Target, a DUF600 family protein from Gammaproteobacteria: MATLKEFVELVDHLIELTQEKTITWLREEAPSSLMINGSKVKHVYTTEYNNKNLRIYEELYKYYTDEDEYHWQNRTIIDFVDGEDSIFEFPQTSNSWDLLKAIQYRDVDIDGFMNDILKRK

Starting nanobody: EVQLVESGGGLVQPGGSLTLSCAASGSIFIFYEMAWYRQAPGKKRELVAGIATDGNPIYMDSVKGRFTISRDNAKNSVYLQMNSLRAEDTAVYYCAAHGQHSSRRSPSSLYWGQGTLVTVSS

The predicted pose of the binder on its target:
């Protein structure tokens, strides 16, 4: 049985691979199945790694404070997928957000923008 | 498929302390966000504190600074340390589990324990 620590290590490894451009992520429109119960998802990132299809996205979901009232919460979801279908969702780890940020950094090409603006070496 | 059993409730004087425990069984604990709710007579069941699988807690304003939620993934347990107890903390306290795929969709999709009574009275 994989431990929470091992999932943290896996996410750290995915961050490294993303930063090194060993894996690249495709941005896609969120499938409607992710929003069936009122959650909000804008887009997802997908990649193939070690013969598995991975997906990561930010979910804005309802966190109920009593039977009738809720407030919105954010979380980062990483799952293995088959097409649009989630087949295994990672446990929440503190570094999941860092992976999403690393992906967005590449997607926006922050280095290219900074190099053009700040004249970096 | 998760079963939850609370313990540690009882009678305590104002200003006193109690620790509630919740033992989980039946499923892989690291995939569950855990929470404590409470229900006072004539009131709705309300969130007290929640804790994600990574240990990140959420507290309602009424208990911040007095209550501490924690979890022990090796023991499949979640705890609520209650300090500086007040009469308004009197309630049945429930442990709840939120499945990742269905978490936070509604109170009816939670797994619930049977509850443990906390009474704060002089």
């Amino acid at each position: 049985m994989a431990t929470l620590k091992e999932f943290v290590e896996l996410v750290d490894h995915l961050i490294e691979l993303t930063q090194e451009k060993t894996i690249t992520w495709l941005r896609e429109e969120a499938p409607s199945s992710l929003m069936i119960n009122g959650s909000k998802v804008k887009h997802v990132y997908t990649t193939e790694y070690n013969n598995k299809n991975l997906r990561i996205y930010e979910e804005l979901y309802k966190y109920y404070t009593d039977e009738d009232e809720y407030h919105w919460q954010n979380r980062t979801i990483i799952d293995f997928v088959d097409g649009e279908d989630s087949i295994f969702e990672f446990p929440q780890t503190s570094n999941s957000w860092d992976l999403l940020k690393a992906i967005q950094y590449r997607d926006v090409d922050i280095d290219g923008f900074m190099n053009d603006i700040l004249k970096r070496k | 498929e998760v079963q939850l059993v609370e313990s540690g409730g009882g009678l305590v004087q104002p200003g006193g302390s109690l620790t509630l425990s919740c033992a989980a069984s039946g499923s892989i604990f690291i995939f569950y966000e855990m929470a404590w709710y409470r229900q006072a007579p004539g009131k709705k069941r309300e969130l007290v504190a929640g804790i994600a699988t990574d240990g990140n807690p959420i507290y309602m304003d009424s208990v911040k600074g007095r209550f501490t939620i924690s979890r022990d993934n090796a023991k499949n347990s979640v705890y609520l340390q209650m300090n500086s107890l007040r009469a308004e903390d009197t309630a049945v306290y429930y442990c709840a589990a939120h499945g990742q795929h269905s978490s936070r969709r509604s109170p009816s999709s939670l797994y619930w324990g049977q509850g443990t009574l906390v009474t704060v009275s002089s």

The site spans the target's Y61 to D68 stretch, aromatic at one end and acidic at the other, along with R75, the segment from F88 to S94, and the N-terminus. The nanobody uses its framework as well as its CDRs, with framework L47 making a backbone hydrogen bond to target T65. Numbering is sequential along each chain and follows no antibody scheme. Every structure here is modelled, and every binding outcome is a prediction drawn from those models rather than a measurement.

## Design 1: F31->A

The F31->A variant's engagement with the target likely fades. In the parent sequence, the best design so far, this CDR1 ring lies against target F88 and P91. The alanine variant yields no reliable pose, so its contacts are unknown, but losing that hydrophobic packing is a plausible cause. F31 stays.

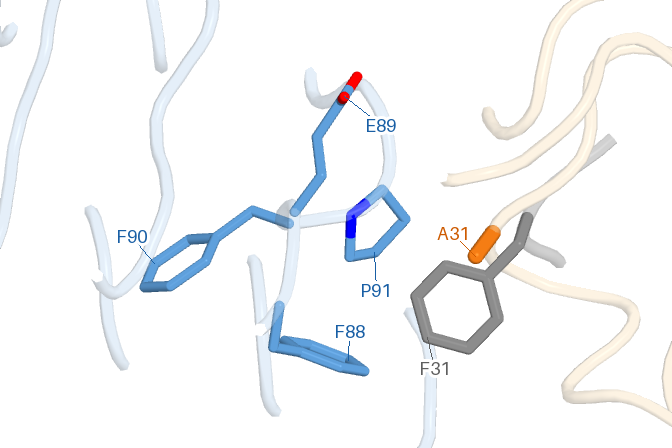
F31->A, with the old side chain in gray, the new one in orange, and target F88, E89, F90 and P91 in blue. Only one of the repeated predictions is pictured each time, with dashes for its possible hydrogen bonds; some don't hold up in repeat predictions, and the text doesn't count them.

## Design 2: T53->S + S102->Q + P107->L

The prediction for T53->S + S102->Q + P107->L is a large improvement. In CDR2, serine keeps threonine's hydrogen bond to the target Q92 backbone, while CDR3 position 102 has no lasting contact either way. Further along CDR3, proline meets only target Y64, whereas leucine also reaches D66 and E67. Elsewhere, binder I30 picks up target P91, the binder R105 backbone bonds to target Y64, and binder K44 stops packing against target D66.

Leucine's longer reach is the likeliest explanation, though this design cannot separate the mutations. All three enter the parent sequence.

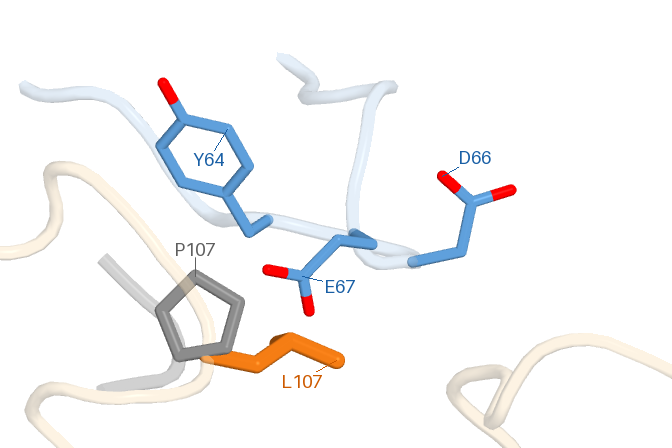
P107->L beside target Y64, D66 and E67.

## Design 3: L107->N

Next to the parent sequence, the L107->N variant is predicted to bind far worse. Asparagine holds none of leucine's contacts with target Y64, D66 and E67. Binder I28 also leaves target M1, and the bond from binder R105 to target Y64 goes. The two side chains are similar in size, so the nonpolar surface is probably what matters. L107 stays.

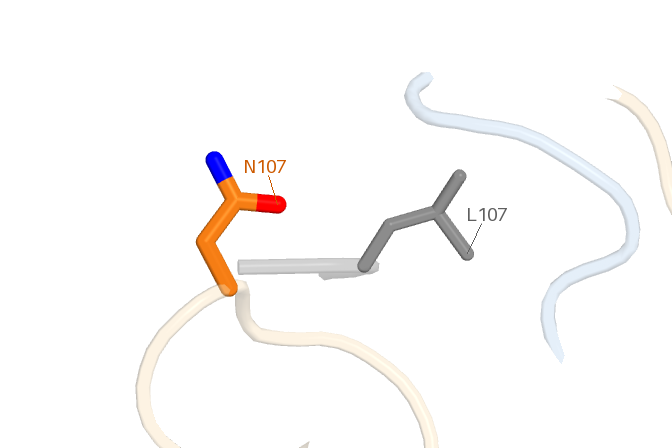
L107->N, with the old binder laid onto the new pose and no target residue near enough to draw.

## Design 4: H98->V

Computed binding for H98->V is essentially unaltered. Neither histidine nor valine makes a stable target contact from this CDR3 position, so there seems little to lose or gain in the swap. The mutation is not carried forward.

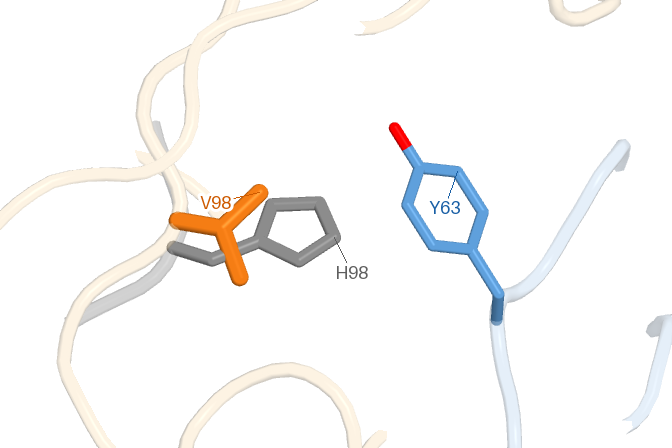
H98->V, shown with target Y63.

## Design 5: I30->L + E33->D + D54->Q

The binder bearing I30->L + E33->D + D54->Q is predicted to fall far short of the parent sequence. In CDR1, leucine at 30 keeps target P91 but loses L4, and the shorter acid at 33 still pairs with target R75. In CDR2, glutamine at 54 keeps target T93 and adds L4. Binder R105 also gains a hydrogen bond to the target I36 backbone.

These contacts do not explain so large a drop, and no single mutation can be blamed. None is kept.

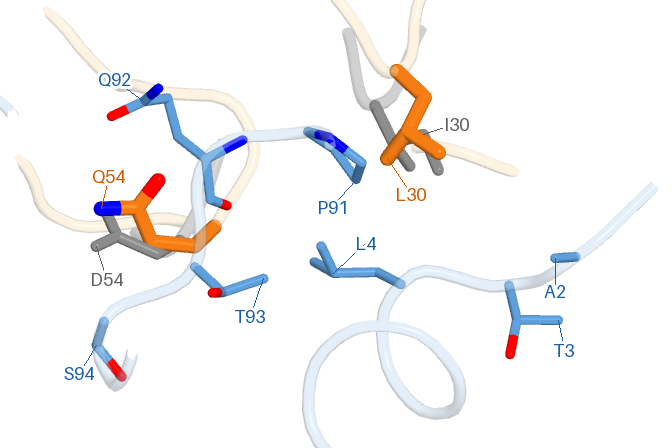
D54->Q and I30->L near target L4, P91, T93 and S94.

## Design 6: I28->T

I'd call I28->T a predicted winner. Isoleucine in CDR1 rests on target M1, which threonine only grazes, and binder R104 loses its packing against target Y61. Lost contacts hardly explain a gain, though a smaller, more polar residue may sit more comfortably beside the chain terminus. T28 joins the parent sequence.

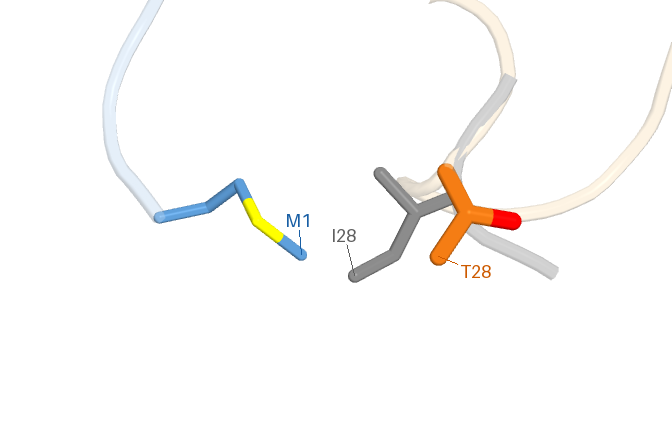
I28->T beside target M1.

## Design 7: Q100->R

With Q100->R, the hold on the target likely weakens. This CDR3 glutamine hydrogen-bonds to the backbone of target E89 and F90 and leans on E89. Arginine keeps the packing but loses the bonds, while binder R104 regains target Y61. I suspect the amide, which both donates and accepts, fits that backbone in a way the longer cation cannot, even beside a glutamate. Q100 stays.

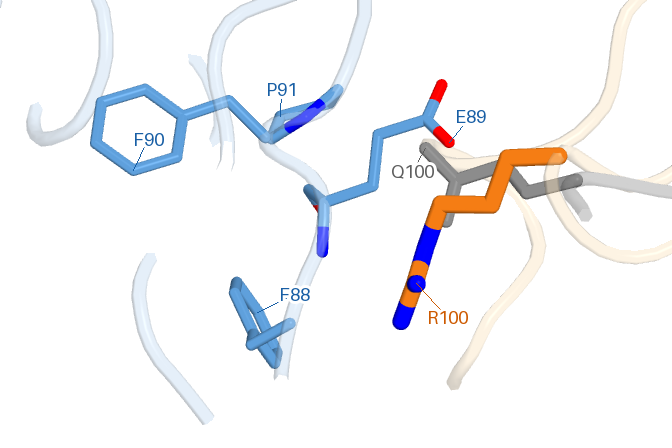
Q100->R alongside target F88, E89, F90 and P91.

## Design 8: S27->R + E33->R + R105->Y

In sum, S27->R + E33->R + R105->Y is a predicted setback. CDR1 position 27 skims target M1 before and after. In CDR3, tyrosine at 105 trades a glancing touch on target Y64 for packing against N37. Arginine at 33 packs and hydrogen-bonds with target Y61, but replaces the salt bridge to target R75 with a nearby like charge. That repulsion is the natural suspect, although it is not tested alone. The parent sequence stands.

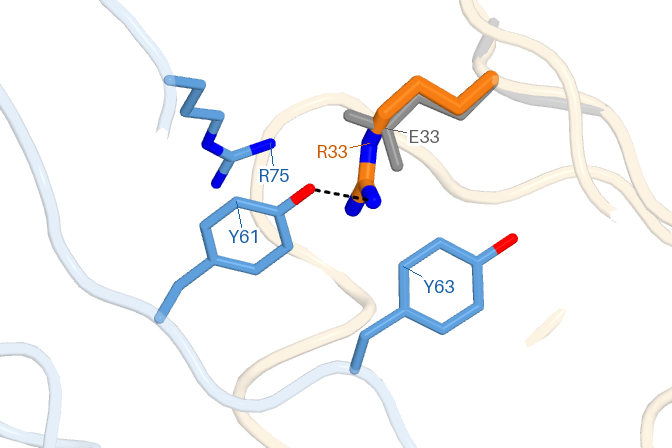
E33->R with target Y61, Y63 and R75.

## Design 9: I58->L

The I58->L variant is expected to bind about as well as the parent sequence. Both isomers pack from CDR2 against target Y63, suggesting that this contact tolerates a change in branching. I58 is retained.

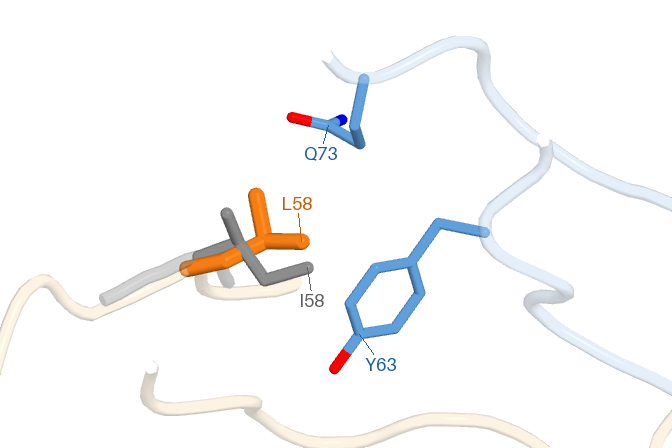
I58->L near target Y63 and Q73.

## Design 10: R104->F

For R104->F, computed binding is weaker. The CDR3 arginine only brushes target N37, while phenylalanine settles against target Y63 and Y64. Binder F31 and S103 gain contacts with target M1 and N37, respectively, but binder Q100 loses its packing and hydrogen bond with target E89. The new ring may shift the loop at the expense of a more useful interaction. R104 stays.

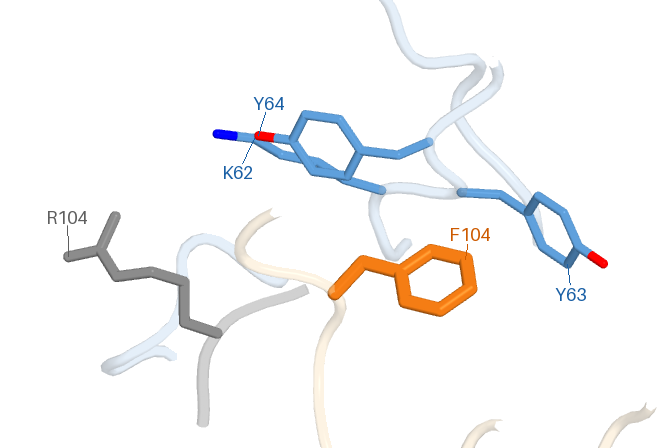
R104->F with target K62, Y63 and Y64, the old binder laid onto the new pose.

## Design 11: H101->R

The binder carrying H101->R is predicted to perform like the parent sequence. Histidine has no steady partner here in CDR3, while arginine reaches the target S86 backbone. That hydrogen bond may only repay the cost of ordering and desolvating a long side chain. H101 remains.

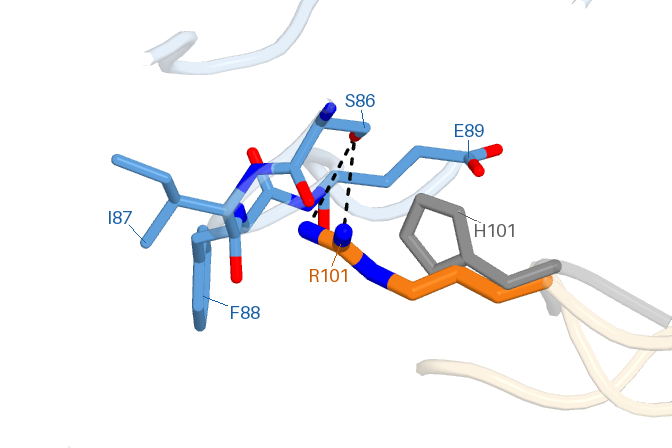
H101->R beside target S86, I87, F88 and E89.

## Design 12: S103->A

I'd call S103->A neutral for predicted binding. A hydrogen bond from the CDR3 backbone to target N37 gives way to packing on the same residue, apparently an even trade. The parent sequence keeps S103.

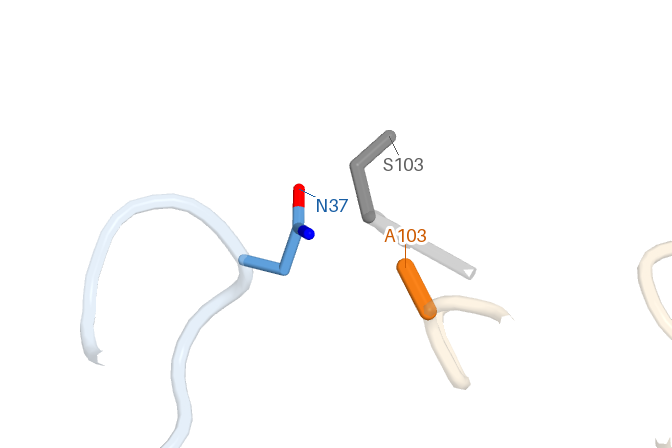
S103->A next to target N37.

## Design 13: T28->S

The T28->S variant's engagement likely remains steady. Serine gives up threonine's faint contact with target M1, which supports the idea that position 28 need not grip the terminus. T28 is retained.

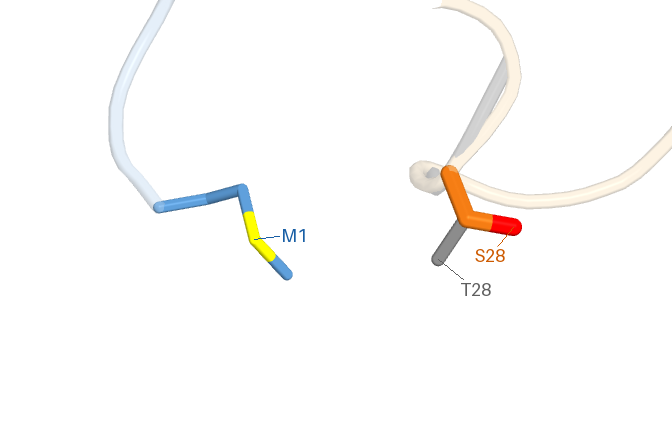
T28->S, shown with target M1.

## Design 14: I30->L + S53->R + R105->P

The prediction for I30->L + S53->R + R105->P is a large setback. In the parent sequence, I30 nestles among target L4, F7 and P91, S53 bonds to the target Q92 backbone, and R105 grazes target Y64. The variant cannot be placed with confidence. Arginine could crowd a small site, proline could distort CDR3, and I30->L also appears in the poorly ranked design 5, but none of these is isolated. All are dropped.

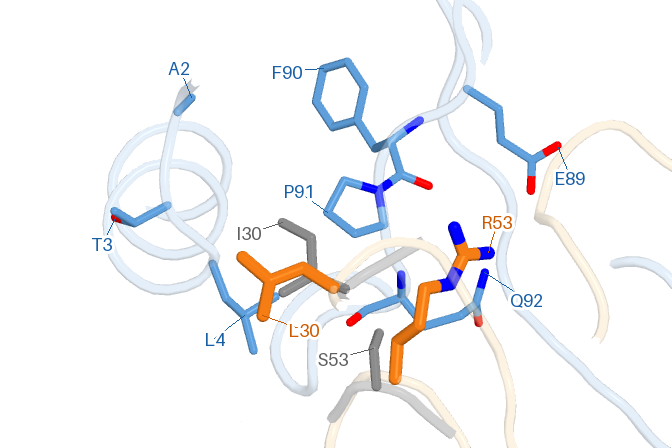
I30->L and S53->R near target L4, P91 and Q92, the variant laid onto the earlier design's pose.

## Design 15: H98->I

Compared with the parent sequence, the H98->I variant is predicted to bind better. Isoleucine packs against target Y63, where histidine makes no lasting contact. Valine, tried on an earlier parent sequence, misses that ring and is neutral, so the extra carbon probably supplies the necessary reach. I98 is carried forward.

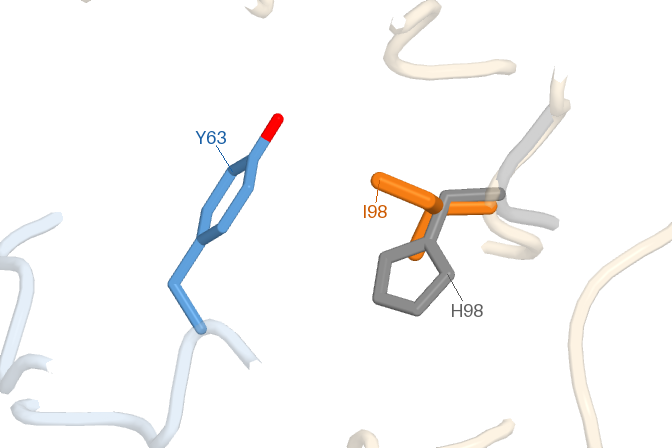
H98->I, shown with target Y63.

## Design 16: S106->L

Computed binding for S106->L is about the same. Leucine turns a marginal CDR3 contact with target Y64 into proper packing, perhaps to little effect because binder L107 already lies against that residue. S106 stays.

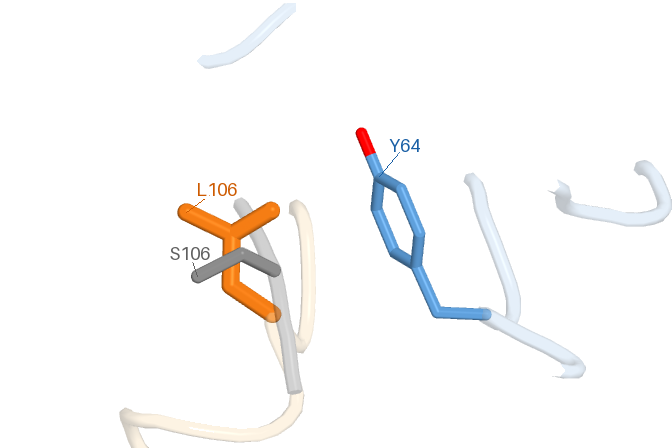
S106->L beside target Y64.

## The best design and what the target wants

Design 15 is the best overall and is predicted to bind far better than the start, with a confidently modelled interface. It carries I28->T + T53->S + H98->I + S102->Q + P107->L.

Final sequence: EVQLVESGGGLVQPGGSLTLSCAASGSTFIFYEMAWYRQAPGKKRELVAGIASDGNPIYMDSVKGRFTISRDNAKNSVYLQMNSLRAEDTAVYYCAAIGQHQSRRSLSSLYWGQGTLVTVSS

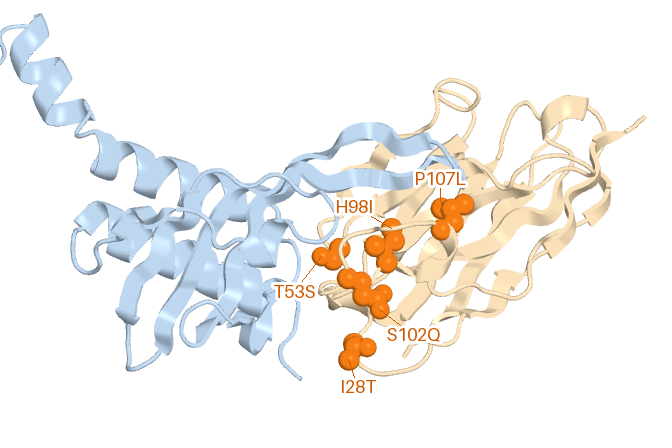
The final complex, with the target in pale blue, the binder in pale orange, and side chains that differ from the start as orange spheres.

The predictions favor hydrophobic side chains on two patches. At the target's tyrosines, binder L107 covers Y64 and nearby D66 and E67, while I98 and either isoleucine or leucine at 58 meet Y63. Around target P91, the binder's aromatic F31 also meets F88 and F90, and I30 reaches L4 and F7. Framework Y37, K44, L47 and M60 line the target's Y63 to D68 stretch, though no design tests them.

Among the binder's polar positions, the predictions favor glutamine at 100 for the target E89 and F90 backbone. Less directly, they support glutamate at 33 opposite target R75 and a small hydroxyl residue at 53 for the target Q92 backbone. Position 28 suits threonine or serine, and 101, 103 and 106 tolerate the mutations tried.

They argue against trimming F31 to alanine, or placing a polar amide at 107, arginine at 100 or phenylalanine at 104. A positive charge at 33, bulk at 53, leucine at 30 and proline at 105 are suspect only from combined mutations. An added contact does not by itself improve predicted binding, particularly when it displaces an existing one.